The target was a DUF6265 domain-containing protein from Sphingomonadales.

Target sequence: MRRFLVAAAALASAPAAAADFAWMSGCWQQTREDRWTEECWTVPRAGQLMGSGRSGDASGVRSFEFMRIAPGEDGVPVFWGAPGGSPAVPFRQVSTGAREVVFENPVHDFPTRVRYWRDGETLNAEISGREGTKSMSWRFVRM

Starting minibinder sequence: MTKEERKKEAKKIFLEMLKEMGLEDVNYKIYYWESPDGKAIYAFLEYIDKNGEKDPLAINLRA

In silico complex, binder last:
Amino acid sequence: MRRFLVAAAALASAPAAAADFAWMSGCWQQTREDRWTEECWTVPRAGQLMGSGRSGDASGVRSFEFMRIAPGEDGVPVFWGAPGGSPAVPFRQVSTGAREVVFENPVHDFPTRVRYWRDGETLNAEISGREGTKSMSWRFVRM
Amino acid sequence: MTKEERKKEAKKIFLEMLKEMGLEDVNYKIYYWESPDGKAIYAFLEYIDKNGEKDPLAINLRA
């Protein structure tokens, strides 16, 4: 009595990595002469990261912000930006890669888009308006 | 301070910063992130440096 063995060779593809953003963690700096910009992010816990940003020059601090990345109500990550400690504005994740994420809020006046990615040892950040216009970016190295 | 007065103050601060950097004649653009409660702005100035690269300045202003 012969049994047919049906071996389904499933190519186990790893799912696209769940966006945990550990690649953003740490403190990061861009300097240019006496001007400086810093961002620090905690390691993720249950998908949440706490962040802070500062910039300034030889005279002192010129700006600061608080930030948070956390799952929204439907589980999709949301970036919360709170410049100067003002009430936070949400930006919903619209794409992600191994070391890249894009968040958008299309009804915000500016920015409508926030992007983070790693390029080698750098952390890069970009904010932009609708359709990628009015972009500003930073290239950070680890502090 | 009204919203328009905060924007005017932010521009004044940026122009003073550019002067201190020796960049009085540079072309620039200013963008504003207004807080949802209307009490603050986070302002950004973009200019193109001598190497052709964008360089951002940022300030916060509160009511």

All structures and binding changes described here were computed predictions, with nothing measured in the laboratory.

## Design 1

The mutant carrying methionine 21 to tryptophan and proline 56 to lysine was predicted to bind less avidly than the starting design, the first incumbent. The binder's helical Met21 had rested against target Arg35, and its third-strand Pro56 against target Met136 and Trp138. Lysine may have suited that hydrophobic patch poorly, but no reliable pose emerged and neither mutation was tested alone.

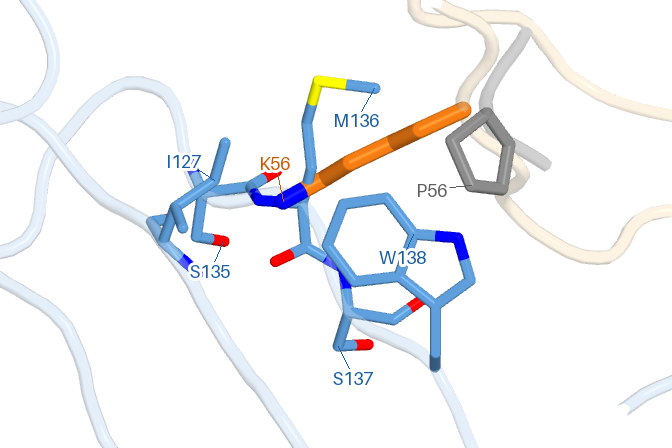
Proline 56 to lysine, overlaid on the earlier pose near Met136 and Trp138, with the old side chain gray, the new one orange and target residues blue. Throughout, dashed lines are the polar contacts of just the one model drawn; the text follows the consensus of the predictions, so the two can differ.

## Design 2

Isoleucine 13 to threonine with aspartate 55 to histidine destabilized the modelled complex. The binder's Ile13 had only grazed target Arg62, whereas its Asp55 had formed salt bridges with target Arg32 and Arg35. Losing that negative charge was a plausible cause, although the mutant's placement was uncertain.

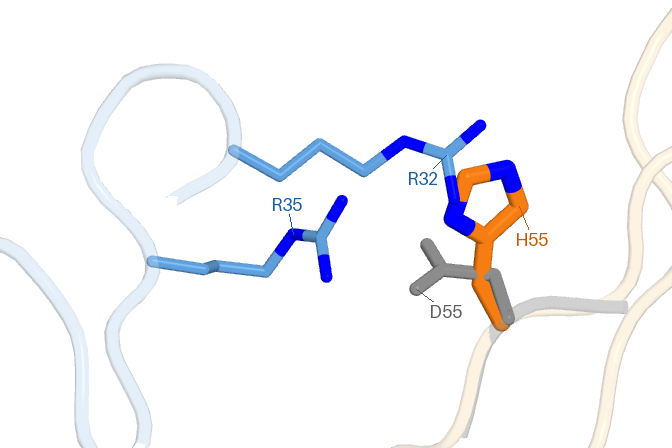
Aspartate 55 to histidine, overlaid on the earlier pose beside target Arg32 and Arg35.

## Design 3

Given leucine 57 to aspartate, predicted binding dropped. This third-strand leucine had lightly touched target Arg35 and Met136. The mutant could not be placed with confidence, but the result suggested that a nonpolar side chain suited the site better than an acid, despite the nearby arginine.

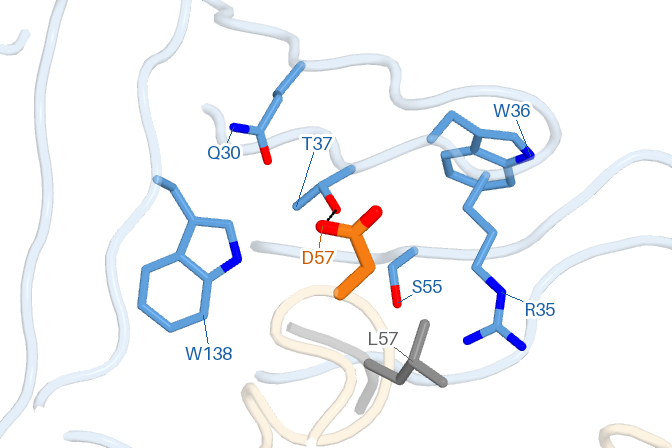
Leucine 57 to aspartate, with target Arg35, Ser55 and Trp138.

## Design 4

Bearing glutamate 46 to tyrosine and lysine 54 to serine, the binder was expected to bind less strongly. Its Glu46 had brushed target Ser135 and Met136, and its Lys54 target Arg32. These faint contacts did not explain the loss, and the new pose was too uncertain to interpret.

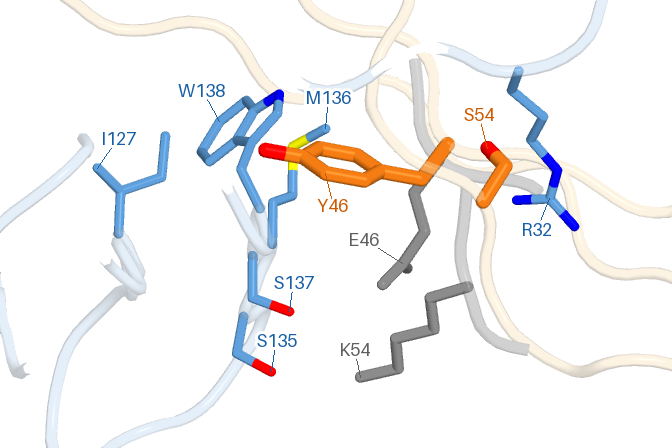
Glutamate 46 to tyrosine and lysine 54 to serine, overlaid on the earlier pose near target Arg32, Ser135 and Met136.

## Design 5

The tyrosine 42 to glutamine mutant was predicted to bind far more avidly and became the incumbent. On the binder's second strand, the tyrosine had lain against target Ser63, Glu65 and Pro83. Glutamine kept the proline contact and hydrogen-bonded to the other two, while binder Asn60 also gained a hydrogen bond to target Ser63. A flexible amide, able to donate and accept hydrogen bonds, apparently matched this polar patch better than a bulky ring.

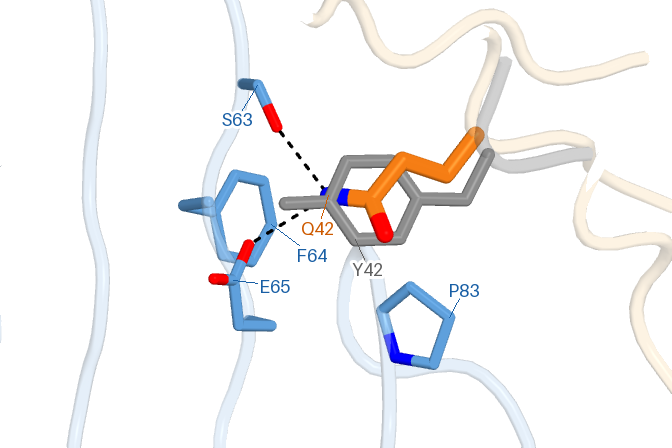
Tyrosine 42 to glutamine, with target Ser63, Glu65 and Pro83.

## Design 6

Glutamate 46 to glutamine with alanine 58 to valine stabilized the modelled complex, and both were carried forward. Where the old residues had made only glancing contact, binder Gln46 hydrogen-bonded to the backbone of target Ser135 and packed against Met136, and binder Val58 met target Ser63. The binder's Leu57 also settled against target Arg35, although its Gln42 and Asn60 lost their hydrogen bonds to target Ser63. Either the new amide donor or the larger nonpolar side chain could have been responsible.

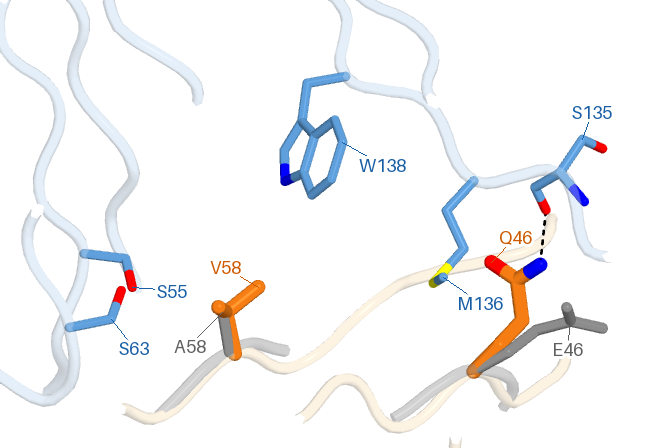
Glutamate 46 to glutamine and alanine 58 to valine, with target Ser63, Ser135 and Met136.

## Design 7

With glutamine 42 to valine, computed binding fell. Valine retained the contact with target Pro83, and binder Arg62 gained a hydrogen bond to target Ser86, so no lost contact accounted for the decline. Valine's inability to hydrogen-bond with the nearby polar side chains may have mattered.

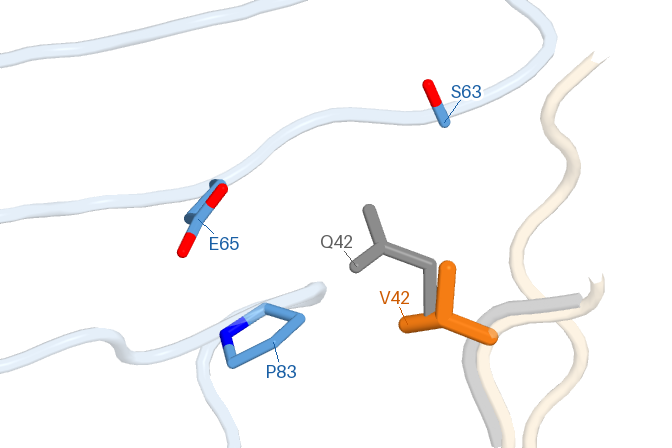
Glutamine 42 to valine, with target Ser63, Glu65 and Pro83.

## Design 8

Carrying glutamate 34 to arginine, the binder was predicted to bind with about the same strength, and the incumbent stood. The first-strand glutamate had skimmed target His108, whereas arginine formed a salt bridge with target Asp109. The cost of desolvating and ordering the charged pair perhaps cancelled its benefit.

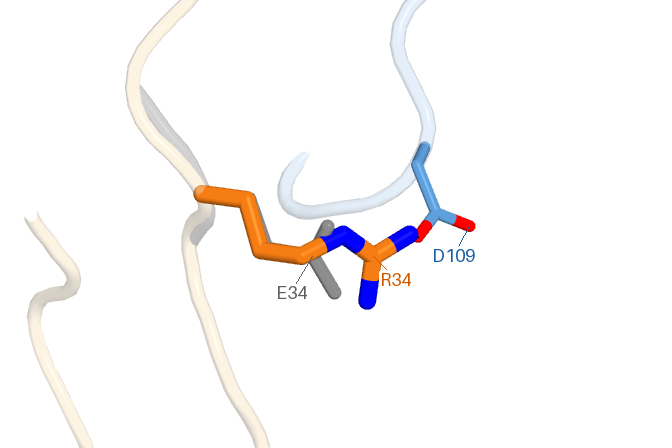
Glutamate 34 to arginine, with target Asp109.

## Design 9

The mutant combining tyrosine 31 to asparagine and aspartate 49 to glutamate was expected to bind far less avidly, and had no dependable pose. The binder's first-strand Tyr31 had packed against target Phe110, Lys134 and Met136, and its Asp49 had formed a salt bridge with target Arg32. Since glutamate preserved the charge, the missing ring was the likelier cause, though the extra length could also have hurt.

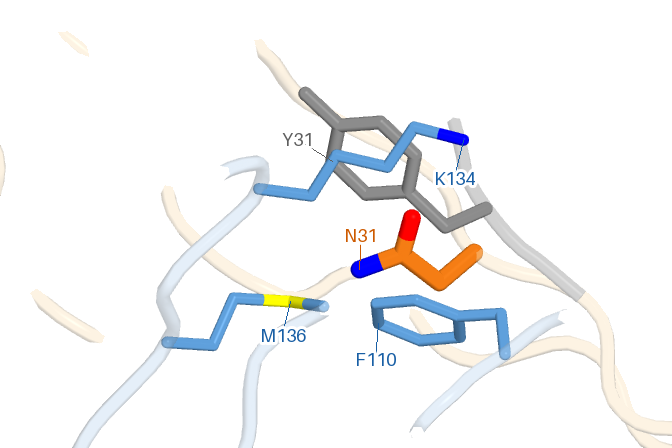
Tyrosine 31 to asparagine, overlaid on the earlier pose near target Phe110, Lys134 and Met136.

## Design 10

Tyrosine 31 to glutamine with aspartate 49 to alanine greatly destabilized the predicted complex, again leaving the pose unresolved. This pair removed both the ring beside target Phe110 and the charge facing target Arg32. An amide probably could not replace the broad aromatic surface, but binder position 31 was never changed alone.

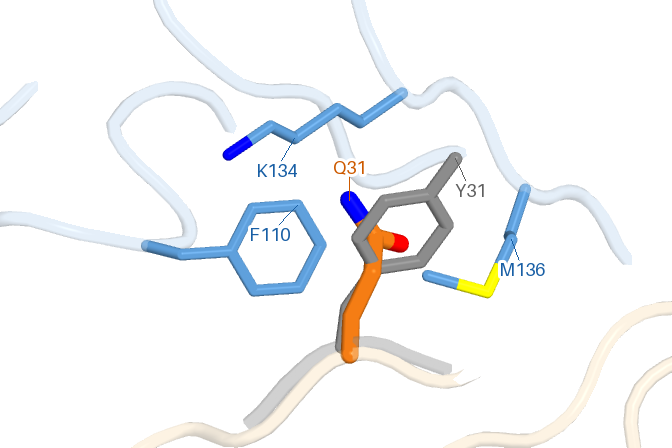
Tyrosine 31 to glutamine, overlaid on the earlier pose near target Phe110, Lys134 and Met136.

## Design 11

Given glutamate 34 to asparagine, predicted binding rose, making this the new incumbent. The residue exchanged a marginal contact with target His108 for one with Asp109, and binder Gln42 regained its hydrogen bond to target Glu65. As arginine had also removed the negative charge without benefit, the gain may have reflected local conformation more than electrostatics.

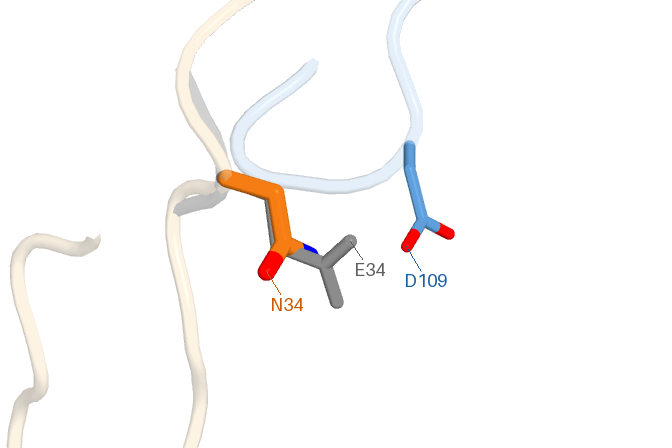
Glutamate 34 to asparagine, with target Asp109.

## Design 12

Bearing asparagine 60 to tyrosine, the binder had essentially unchanged computed affinity, so the mutation was not kept. Both third-strand residues paired backbone to backbone with target Arg62 and touched Ser63. Tyrosine gave up a hydrogen bond to the backbone of target Phe64, gained one to Ser86 and reached Pro83 and Gly84. At target Ser63, binder Gln42 gained a hydrogen bond while binder Val58 lost contact. These exchanges seemingly balanced.

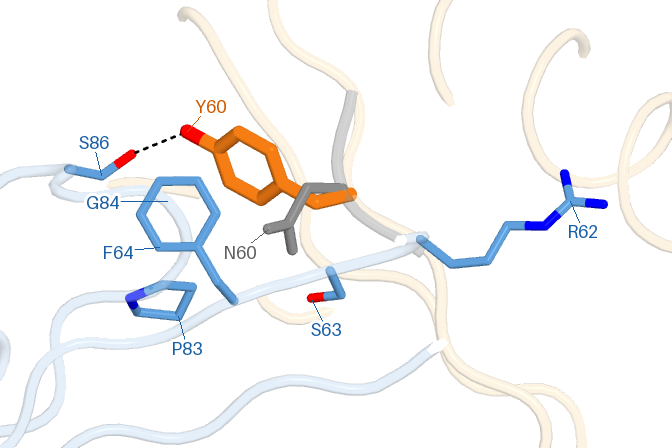
Asparagine 60 to tyrosine, with target Arg62, Phe64, Pro83 and Ser86.

## Design 13

The methionine 17 to glutamate mutant was predicted to bind much less avidly. The helical methionine had packed against target Arg62. Glutamate formed a salt bridge with that arginine but sat close to the like-charged target Asp57. Binder Met21 and Ile59 also lost contact with target Arg35 and Arg62, respectively. Repulsion and loosened packing probably outweighed the new ion pair.

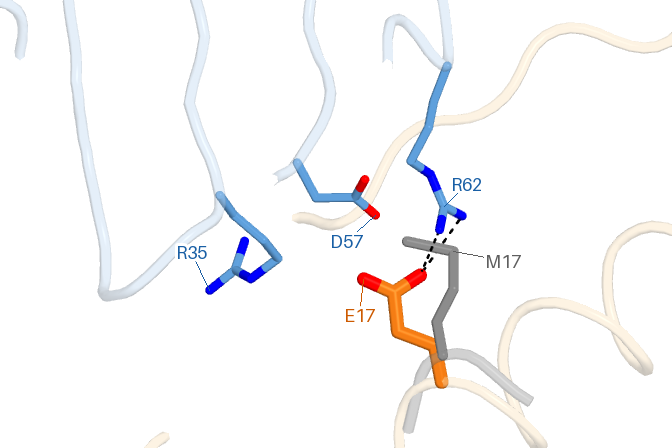
Methionine 17 to glutamate, with target Arg35, Asp57 and Arg62.

## Design 14

Aspartate 55 to tyrosine destabilized the modelled complex. Tyrosine lay against target Gln30, Thr31, Arg32 and Arg35 and hydrogen-bonded to Thr37 and the backbones of Gln30 and Trp36. However, the salt bridges to both arginines disappeared, and binder Pro56 left target Met136. Consistent with the earlier histidine variant, charge seemed to matter more here than breadth of contact.

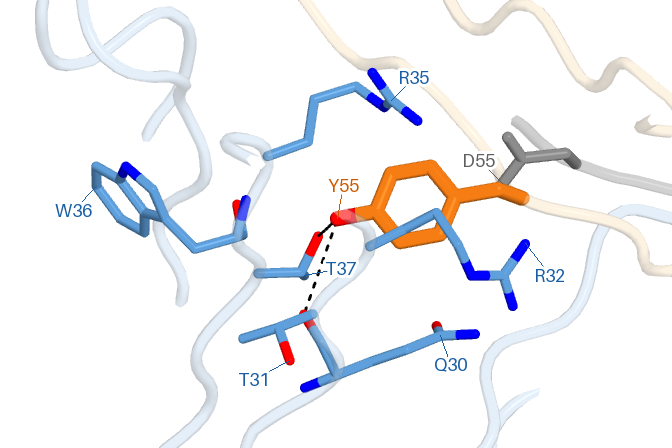
Aspartate 55 to tyrosine, with target Gln30, Arg32, Arg35 and Thr37.

## Design 15

With isoleucine 13 to valine and isoleucine 59 to aspartate, predicted binding dropped sharply and no credible pose remained. The binder's Ile59 had packed against target Arg62, which its Ile13 scarcely reached. Introducing charge at a nonpolar contact was the more drastic change and plausibly the more damaging, though the two were not separated.

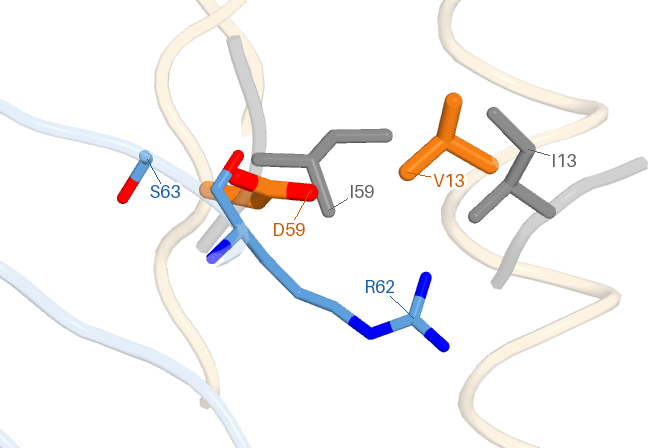
Isoleucine 13 to valine and isoleucine 59 to aspartate, with target Arg62 and Ser63.

## Design 16

Carrying asparagine 34 to glycine, the binder was expected to bind far less strongly. Position 34 lost only its slight contact with target Asp109. However, the neighbouring binder Trp33 lost its packing against target Gly81, Phe91 and Pro111, instead touching Ser86 and hydrogen-bonding to His108. Glycine's flexibility may have loosened the strand that held this tryptophan in place.

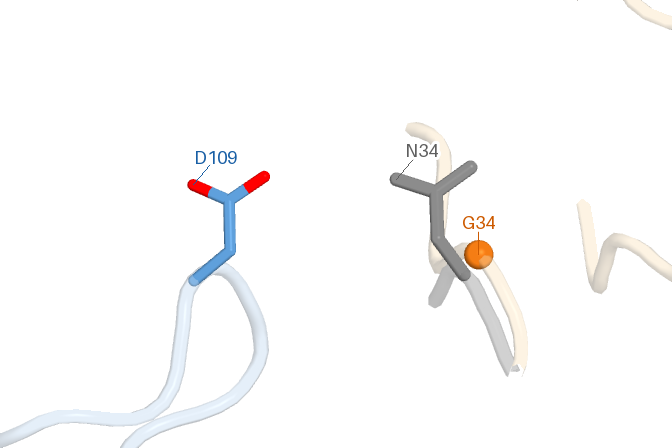
Asparagine 34 to glycine, with target Asp109.

## Design 17

The mutant with alanine 40 to serine and leucine 61 to isoleucine was predicted to bind more avidly and became the incumbent. Neither original residue had consistently touched the target. Binder Ser40 now just reached target Ser86, while binder Ile61 still made no stable contact, so the interface offered little explanation for the gain.

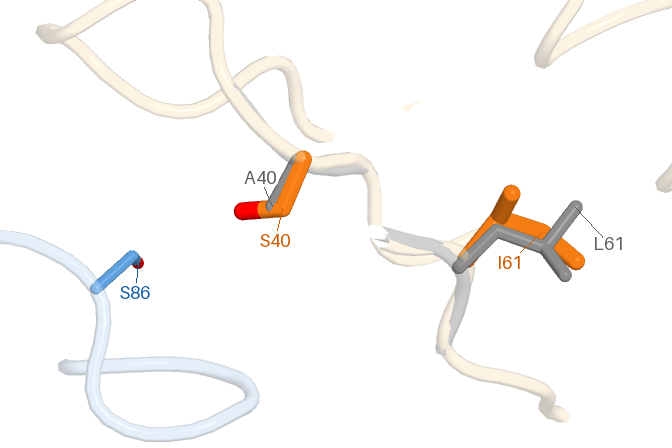
Alanine 40 to serine and leucine 61 to isoleucine, with target Ser86.

## Design 18

Leucine 57 to glutamate destabilized the predicted complex. Packing against target Arg35 gave way to a salt bridge, and binder Val58 gained a backbone hydrogen bond to target Ser55. However, binder Asp49 lost its salt bridge to target Arg32, and binder Pro56 its contact with target Met136. As with aspartate, an acid here seemed a poor substitute for nonpolar packing.

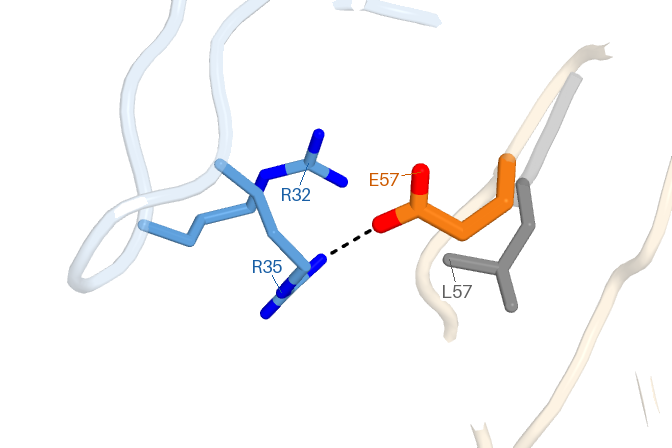
Leucine 57 to glutamate, with target Arg32 and Arg35.

## What the predictions favored

Design 17 was the best overall, with a confidently modelled interface and far stronger predicted binding than the starting design. It carried Asn34, Ser40, Gln42, Gln46, Val58 and Ile61 as its new residues.

Final sequence: MTKEERKKEAKKIFLEMLKEMGLEDVNYKIYYWNSPDGKSIQAFLQYIDKNGEKDPLVINIRA

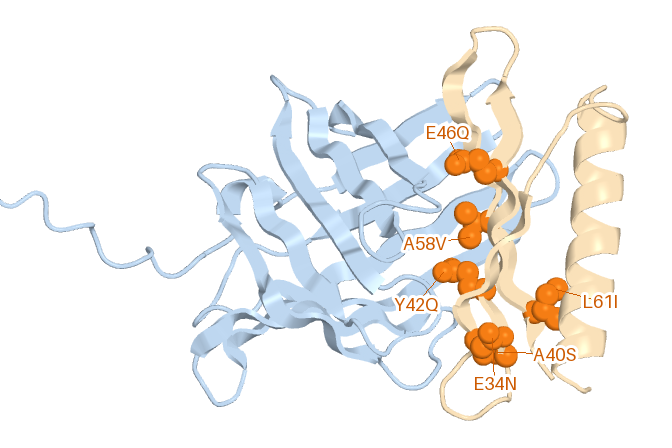
The final complex, with the target pale blue, the binder pale orange and side chains that differ from the start as orange spheres.

The predictions favored aromatic binder residues over the target's hydrophobic surface: Tyr31 against Phe110 and Met136, Trp33 against Phe91 and Pro111, and Phe44 against Ile127 and Trp138, with Pro56 alongside. The roles of Trp33 and Phe44 were inferred from contacts alone. Polar sites suited amides, most clearly binder Gln42 beside target Ser63 and Glu65, and possibly binder Gln46 at the backbone of target Ser135. Binder position 60 paired with the backbone of target Arg62 and accepted asparagine or tyrosine, while position 34 did best with asparagine.

Around the target's arginines, the predictions favored aspartates at binder positions 55 and, less certainly, 49, facing Arg32 and Arg35, but nonpolar side chains at 17, 57 and probably 59. They argued against acids at those nonpolar positions, even where a salt bridge could form, against glycine next to binder Trp33, and against trading the charge of binder Asp55 for a larger contact surface.